User: The target is a bAvd-like domain-containing protein from Gammaproteobacteria: MSRQYRDAIISSEQMQIIKKFDTVVNYIYPIMQNAPRVHAVLRDKIINALFEQVDLFIKAGKSGQKSKLYLCDAGLANLRYLIRFATKSAQKIFTPRQHAVALTRISECGSMLNSWINKSK

The starting nanobody, numbered sequentially along its chain, is: EVQLQASGGGLVQAGGSLRLSCAASRSISGFFVMGWYRQAPGKQRELVASIFLFGLTEYPDSVKGRFAISRDNAENTVYLQMNSLKPEDTAVYYCNTYVYKMGNFWGQGTQVTVSS

Structure prediction before any mutation:
């Protein structure tokens, strides 16, 4: 019961975070596809970082290792940095409102991840 | 490399329906996003529907409730069902996919014209 219980809890947290993160991807992706061509490298870096985050969430749920959860947190921090960089006046890929919406959705994932980390003691 | 072929456009009266298809030239493995965009003359290209790995869909308010994106995994095809069409939906419609580590791919446009 305890092993099945822990596996179910980890799977539930993984599923909930991935569902929430899907809203992050669906918000950011169309914005990236409308970025000026001069920013194609930054666009691709941001889109690839979104997919890497999903992979990190999957691996954390499969392994059950707390170190994998900390990698998820580092990945979210990297996304926040890239989005801030893309919002800066030189790039202007995100409007200030788009930046705020993206950060809010990422923060919701961060809150779920913090709860997951605390439960995995 | 992925080639995308968009089809299903045409002329339709206001209130009518069309179904667009976007077929990929090969099976896409791994993580990807697929979506439909449209561009009318003199306007910026805009998203009309997207679908991600776990089936979550997104639509702008201008088409929400009228358009539906769906995917046939066995055929590597994404569809856009367009109902209750309006003259302002007139545009060239493009499909797009981004495949993790493979890159960004766009289909050729298909014209949709909605007459009053």
């Amino acid at each position: 019961m305890s092993r099945q219980y822990r596996d179910a809890i980890i799977s539930s947290e993984q599923m909930q975070i991935i569902k929430k993160f899907d809203t992050v991807v669906n918000y950011i992706y169309p914005i990236m596809q409308n970025a000026p061509r001069v920013h194609a490298v930054l666009r691709d870096k941001i889109i690839n970082a979104l997919f890497e985050q999903v992979d990190l969430f999957i691996k954390a749920g499969k392994s059950g290792q707390k170190s994998k959860l900390y990698l998820c947190d580092a990945g979210l921090a990297n996304l926040r940095y890239l989005i801030r960089f893309a919002t800066k006046s030189a790039q202007k890929i995100f409007t200030p409102r788009q930046h705020a919406v993206a950060l809010t959705r990422i923060s919701e994932c961060g809150s779920m991840l913090n709860s997951w980390i605390n439960k995995s003691k | 490399e992925v080639q995308l072929q968009a089809s299903g456009g045409g002329l339709v009266q206001a209130g009518g329906s069309l179904r667009l298809s976007c077929a990929a030239s090969r099976s896409i493995s791994g993580f990807f996003v697929m979506g439909w965009y449209r561009q009318a003359p003199g306007k910026q290209r805009e998203l009309v529907a997207s679908i991600f790995l776990f089936g979550l869909t997104e639509y702008p308010d201008s088409v929400k409730g009228r358009f539906a994106i769906s995917r046939d995994n066995a055929e590597n095809t994404v569809y856009l069902q367009m109902n209750s069409l309006k003259p302002e939906d007139t545009a060239v419609y493009y499909c797009n996919t981004y495949v993790y580590k493979m890159g960004n791919f766009w289909g050729q446009g298909t014209q949709v014209t909605v007459s009053s």

Where do they meet?

Expert: On the target's helices. The binder's CDR2 lies near target Asp22 and Asn26, its framework against Pro30 and Gln33, and its CDR3 along Tyr29, Asn48 and Phe51. All structures and binding effects here are computed predictions, not experimental findings.

User: With the starting design as template, a mutant has tryptophan in place of Phe32, glutamate in place of Phe52, phenylalanine in place of Leu56 and methionine in place of Glu58. The originals touch target Phe51 (faintly), a patch around Val25, Asp22 and Asn26, respectively. Would it bind less well?

Expert: Yes, less well by prediction, and with no reliable docking. Glutamate may be repelled by target Asp22, but no replacement is isolated.

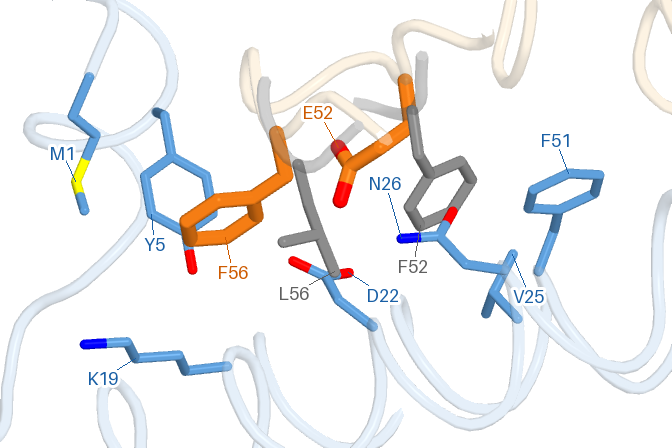
Glutamate in place of Phe52 and phenylalanine in place of Leu56 near target Asp22 and Val25, with old side chains gray, new ones orange and target residues blue. Here and below, any dashes link polar atoms that lie close in one sampled model; a bond that most other predictions lack is treated as absent in the text.

User: Is isoleucine in place of Glu58, which rests against target Asn26, an upgrade or a downgrade?

Expert: A large predicted upgrade, and the new template. The binder shifts, and isoleucine reaches target Tyr29 and Pro30 as well as Asn26. An uncharged side chain probably suits this partly nonpolar surface better.

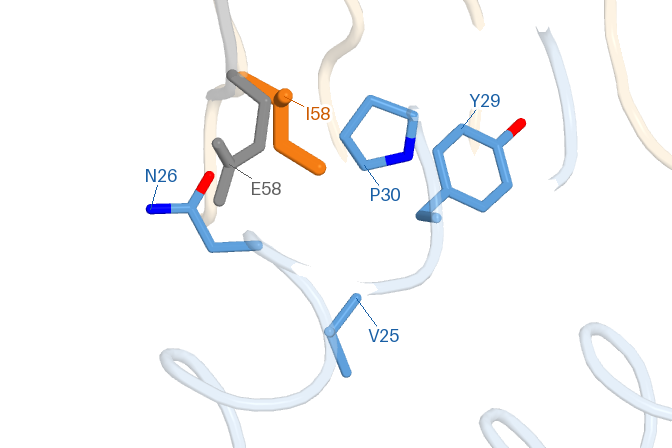
Isoleucine in place of Glu58, beside target Asn26, Tyr29 and Pro30.

User: Binder Phe52 now touches target Val25, Tyr29 and Phe51, while Phe54 touches Tyr5 and Val54. Is binding enhanced by tyrosine in place of Phe52 with methionine in place of Phe54?

Expert: No, predicted binding is greatly diminished. The pose moves, leaving tyrosine on target Val25 and Asn26 and methionine on Tyr5. Lost packing against the target's aromatic Tyr29 and Phe51 may be responsible.

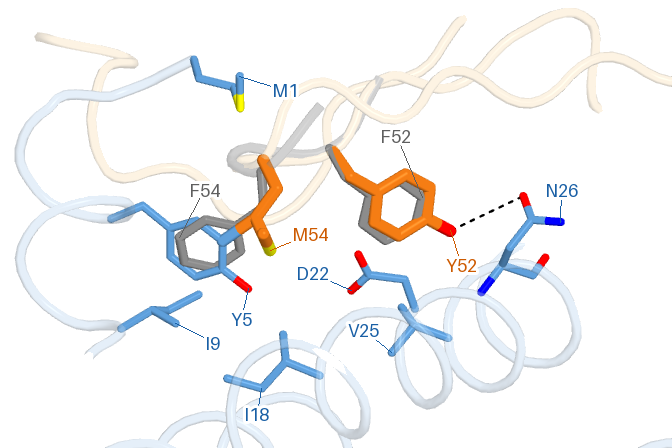
Tyrosine in place of Phe52 and methionine in place of Phe54, near target Tyr5, Val25 and Asn26.

User: Does glycine in place of Ser50, which grazes target Tyr29, gain affinity?

Expert: No, it reduces predicted affinity. Glycine makes no stable contact and the binder repositions. So faint an original contact hardly explains the loss.

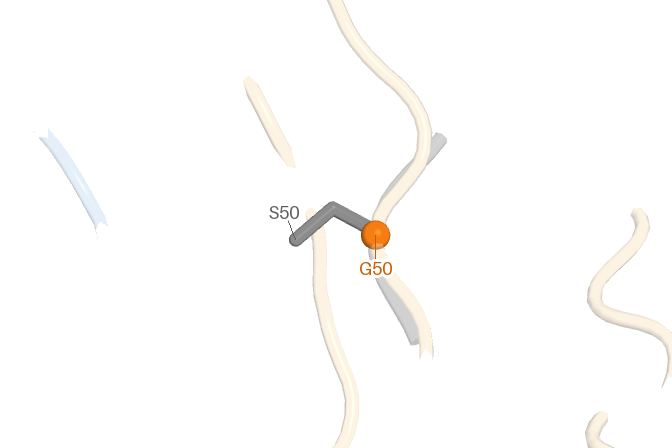
Glycine in place of Ser50, with no target residue close enough to draw.

User: In CDR3, Asn104 hydrogen-bonds to target Gln33. Is glutamate in its place an improvement or a regression?

Expert: A large predicted regression. Glutamate trades that bond for a salt bridge with target Arg43. The bridge may not repay the lost bond and the cost of bringing a charge near target Asp44.

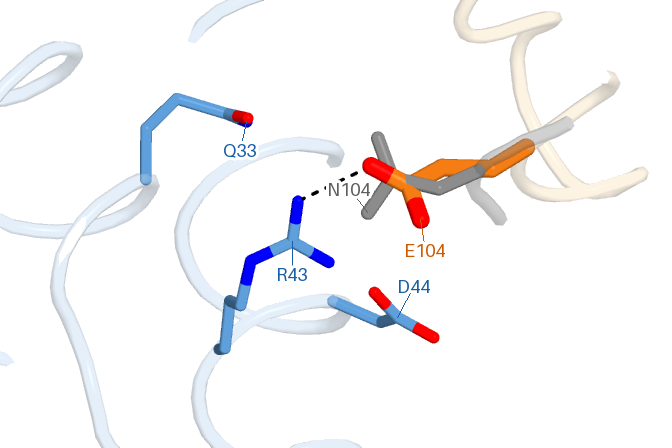
Glutamate in place of Asn104, near target Gln33, Arg43 and Asp44.

User: Tyr100 lies against target Asn48, Phe51 and Glu52, hydrogen-bonding to Glu52. Does leucine in its place improve binding?

Expert: No, it makes predicted binding worse. Leucine touches the same residues but cannot form the hydrogen bond, and binder Tyr98 loses packing against target Asn48. Both ring and hydroxyl likely help.

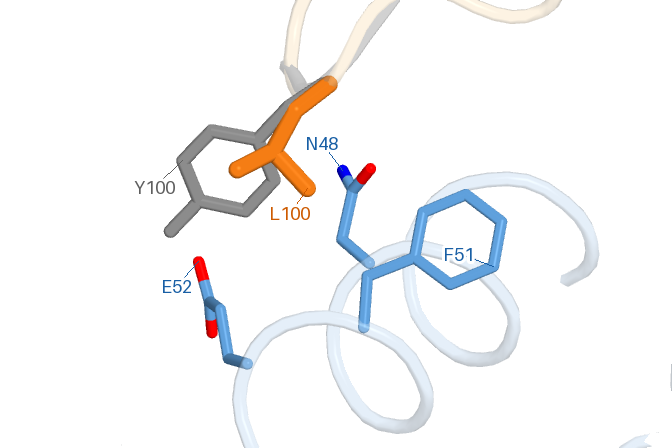
Leucine in place of Tyr100, against target Asn48, Phe51 and Glu52.

User: Tyr98 contacts target Asp44, Ile47, Asn48 and Phe51, and Lys101's backbone bonds to Asn48. Would valine in place of Tyr98 with serine in place of Lys101 bind less well?

Expert: Yes, far less well by prediction, with no dependable pose. Valine is probably too short and nonpolar to stand in for tyrosine, though serine may contribute.

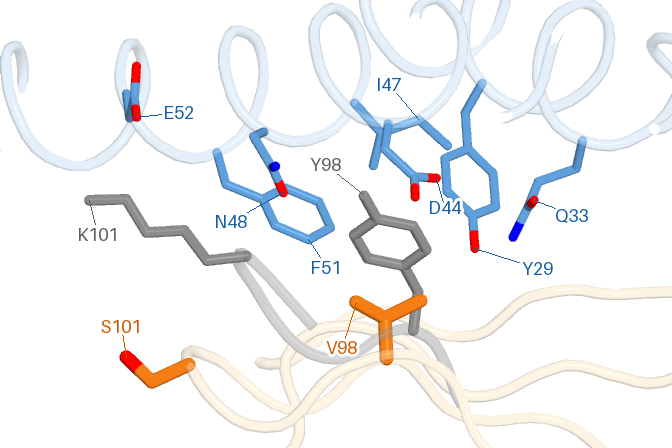
Valine in place of Tyr98 and serine in place of Lys101, overlaid on the template's pose near target Asp44 and Asn48.

User: Another mutant has isoleucine in place of Val33, arginine in place of Phe54, serine in place of Leu56 and asparagine in place of Ile58. Val33 touches target Tyr29 and Phe51; the others touch Tyr5 and Val54, Val25, and the Asn26 to Pro30 stretch, respectively. Upgrade or downgrade?

Expert: A predicted upgrade, so all four enter the template. In a shifted pose, isoleucine retains valine's partners, arginine lies on target Ile18 and forms a salt bridge with Asp22, serine brushes Asp22, and asparagine keeps Asn26. Charge pairing and fuller packing are plausible causes, but cannot be separated.

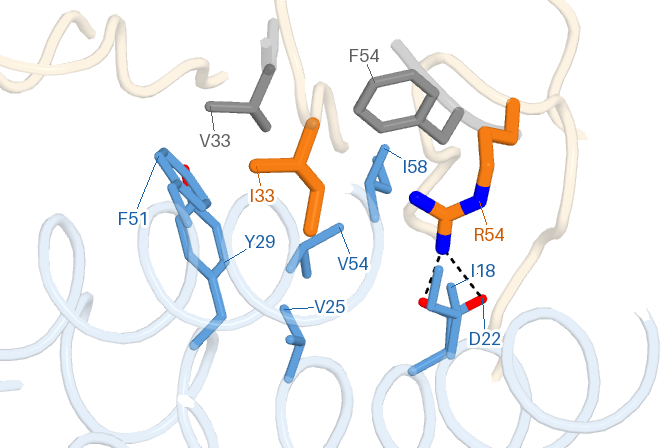
Arginine in place of Phe54 and isoleucine in place of Val33, near target Ile18, Asp22, Tyr29 and Phe51.

User: Is binding enhanced by glycine in place of Asn58, arginine in place of Asn96, serine in place of Thr97 and asparagine in place of Lys101? Respectively, the originals touch target Asn26, bond to Tyr29 and Gln33, graze Tyr29, and bond through the backbone to Asn48.

Expert: No, it is sharply diminished in the prediction, and no convincing complex forms. Arginine may crowd a spot that fits asparagine, though any replacement could matter.

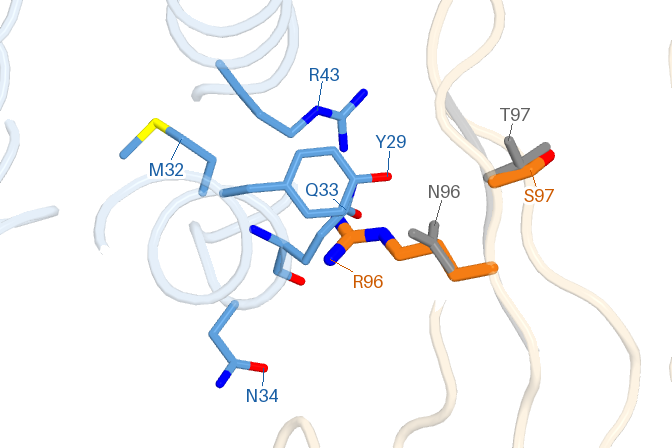
Arginine in place of Asn96 and serine in place of Thr97, overlaid on the template's pose near target Tyr29 and Gln33.

User: Ile33 sits on target Tyr29 and Phe51, and Ser56 brushes Asp22. Does valine in place of Ile33 with tyrosine in place of Ser56 gain affinity?

Expert: No, predicted affinity falls steeply. Tyrosine settles against target Asp22, while valine no longer reaches Phe51. Valine does reach it in earlier templates, so the bulkier tyrosine may share the blame.

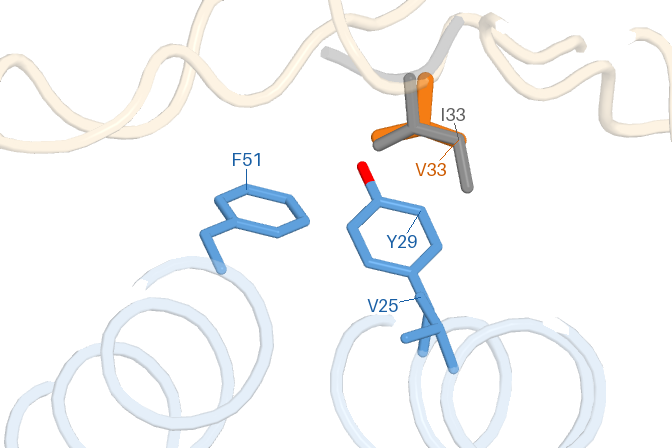
Valine in place of Ile33, near target Tyr29 and Phe51.

User: What about tyrosine in place of Ser56, beside target Asp22, with glutamine in place of Tyr98, which spans Tyr29, Asp44, Ile47, Asn48 and Phe51? Improvement or regression?

Expert: A large predicted regression. Tyrosine only skims target Asp22. Glutamine bonds to target Gln33 and Asp44 but loses Asn48 and Phe51, suggesting that hydrogen bonds cannot substitute for the ring. Tyr56 remains a suspect too.

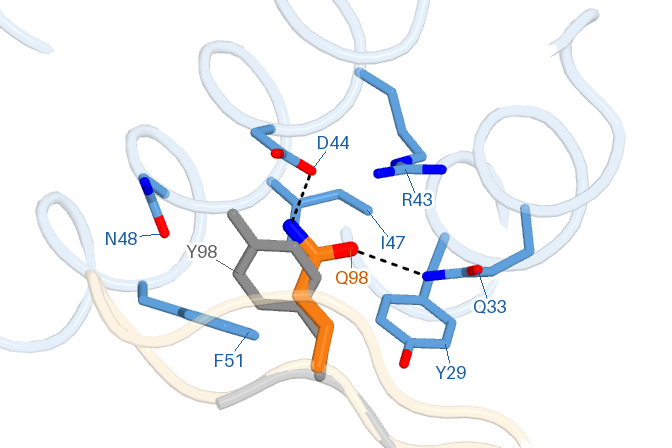
Glutamine in place of Tyr98, among target Tyr29, Gln33, Asp44 and Ile47.

User: Does binding improve with tyrosine in place of Asn58, on target Asn26, and tryptophan in place of Tyr98, in that same pocket?

Expert: No, it is predicted to worsen. Tyrosine stays on target Asn26. Tryptophan keeps most of the packing but loses the bonds to target Tyr29 and Asp44, while binder Tyr100 lets go of Asn48 and Glu52. The larger ring may displace its neighbor.

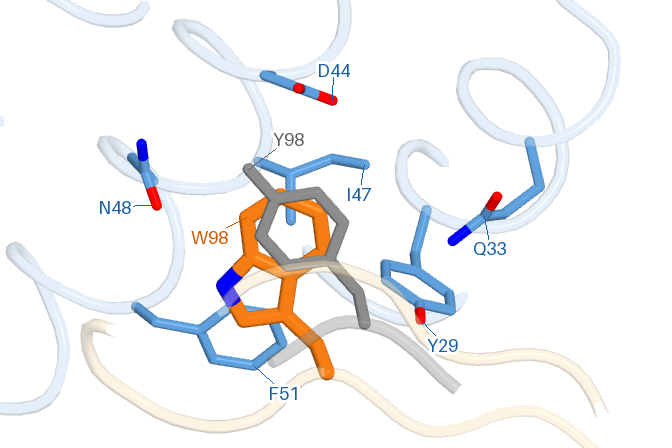
Tryptophan in place of Tyr98, among target Tyr29, Asp44, Asn48 and Phe51.

User: Take asparagine in place of Ile33, leucine in place of Arg54, leucine in place of Asn96 and aspartate in place of Tyr100. The originals engage target Tyr29 and Phe51, Ile18 and Asp22, Tyr29 and Gln33, and the Glu52 area, respectively. Would this bind less well?

Expert: Yes, much less well by prediction, without a trustworthy pose. Leucines cannot supply the old polar bonds, and aspartate may repel target Glu52, but individual effects are unknown.

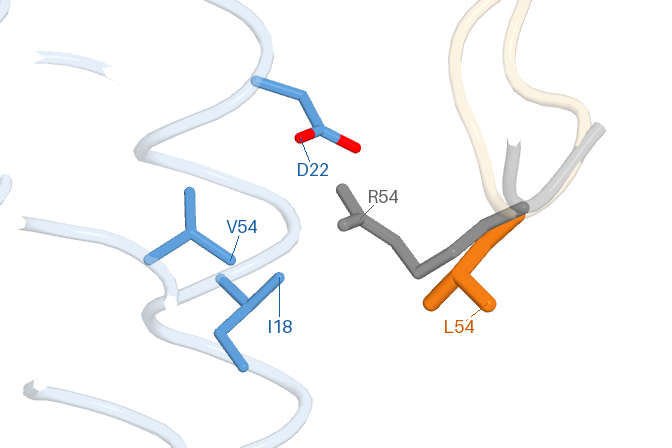
Leucine in place of Arg54, overlaid on the template's pose near target Ile18 and Asp22.

User: Phe32 in CDR1 touches target Phe51 and Val54; Phe52 touches Asp22, Val25 and Asn26. Is tyrosine in place of Phe32 with asparagine in place of Phe52 an upgrade or a downgrade?

Expert: A predicted upgrade, and both join the template. Each hydrogen-bonds to target Asp22, and tyrosine covers Val25 while keeping Phe51 and Val54. The pair seems to satisfy the carboxylate while preserving nonpolar packing.

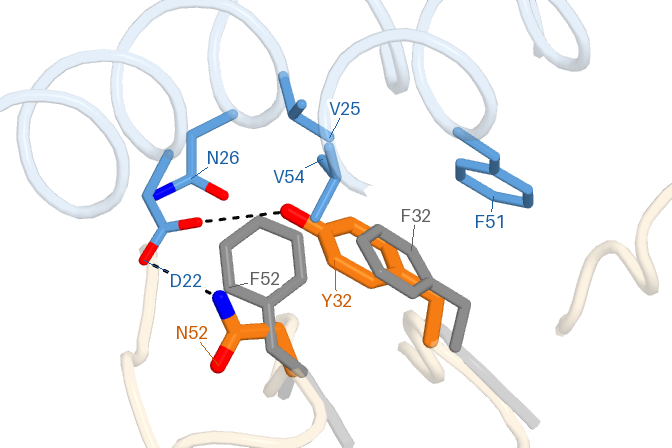
Tyrosine in place of Phe32 and asparagine in place of Phe52, near target Asp22, Val25 and Phe51.

User: Is binding enhanced by serine in place of Ile33, which rests on target Tyr29 and Phe51?

Expert: No, predicted binding is diminished. Serine hardly reaches target Tyr29 and misses Phe51, probably leaving a gap against these rings.

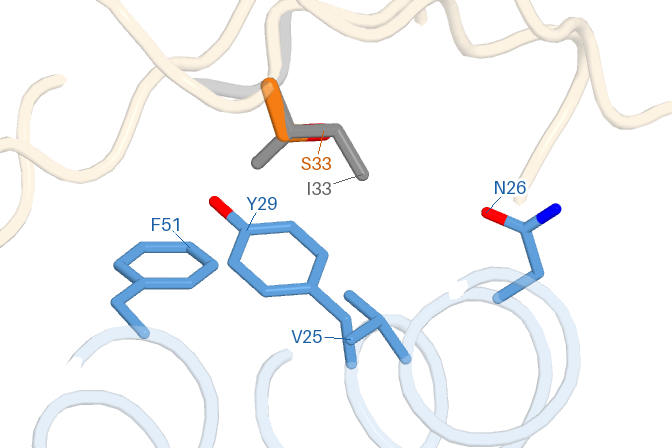
Serine in place of Ile33, near target Tyr29 and Phe51.

User: Does affinity rise with threonine in place of Asn96, proline in place of Tyr98, histidine in place of Tyr100 and tyrosine in place of Asn104? The asparagines bond to target Tyr29 and Gln33, respectively, and the tyrosines flank Asn48 and Phe51.

Expert: No, predicted affinity drops heavily, and docking is uncertain. Proline lacks both the aromatic ring and a backbone hydrogen-bond donor, a likely problem among several.

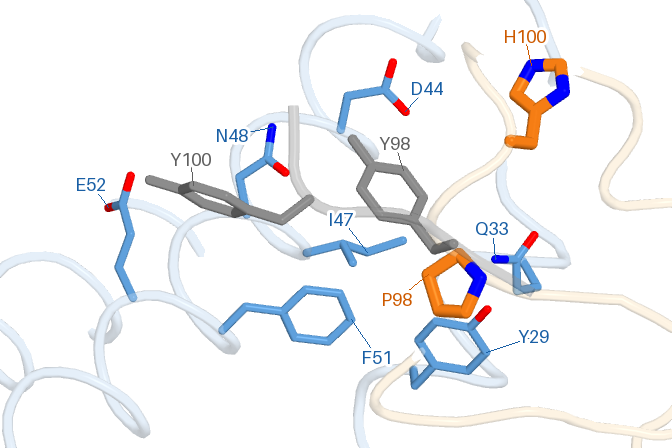
Proline in place of Tyr98 and histidine in place of Tyr100, overlaid on the template's pose near target Asn48 and Phe51.

User: Which design is best overall?

Expert: The template with Tyr32, Ile33, Asn52, Arg54, Ser56 and Asn58, predicted to bind far better than the start, with a confidently modelled interface: EVQLQASGGGLVQAGGSLRLSCAASRSISGFYIMGWYRQAPGKQRELVASINLRGSTNYPDSVKGRFAISRDNAENTVYLQMNSLKPEDTAVYYCNTYVYKMGNFWGQGTQVTVSS

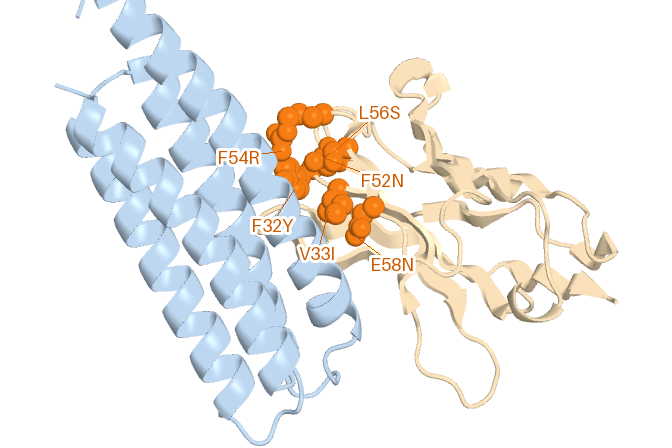
The final complex, with target pale blue, binder pale orange and changed side chains as orange spheres.

User: What does this target want from a binder?

Expert: The predictions favor nonpolar packing on target Tyr29 and Phe51, supplied by binder Ile33, Tyr98 and Tyr100, with both tyrosines also hydrogen-bonding. Around target Asp22 they favor hydrogen-bond donors and positive charge: binder Tyr32, Asn52 and Arg54, though their evidence comes from combined replacements. They also favor keeping binder Asn96 and Asn104 bonded to target Tyr29 and Gln33, and the framework against Pro30 and Gln33.

On the binder, they disfavor glutamate at 58 or 104, serine at 33, glycine at 50 and leucine at 100. Every mutant that replaces Tyr98 or puts an aromatic ring at 56 is also predicted to bind worse, though always alongside other changes.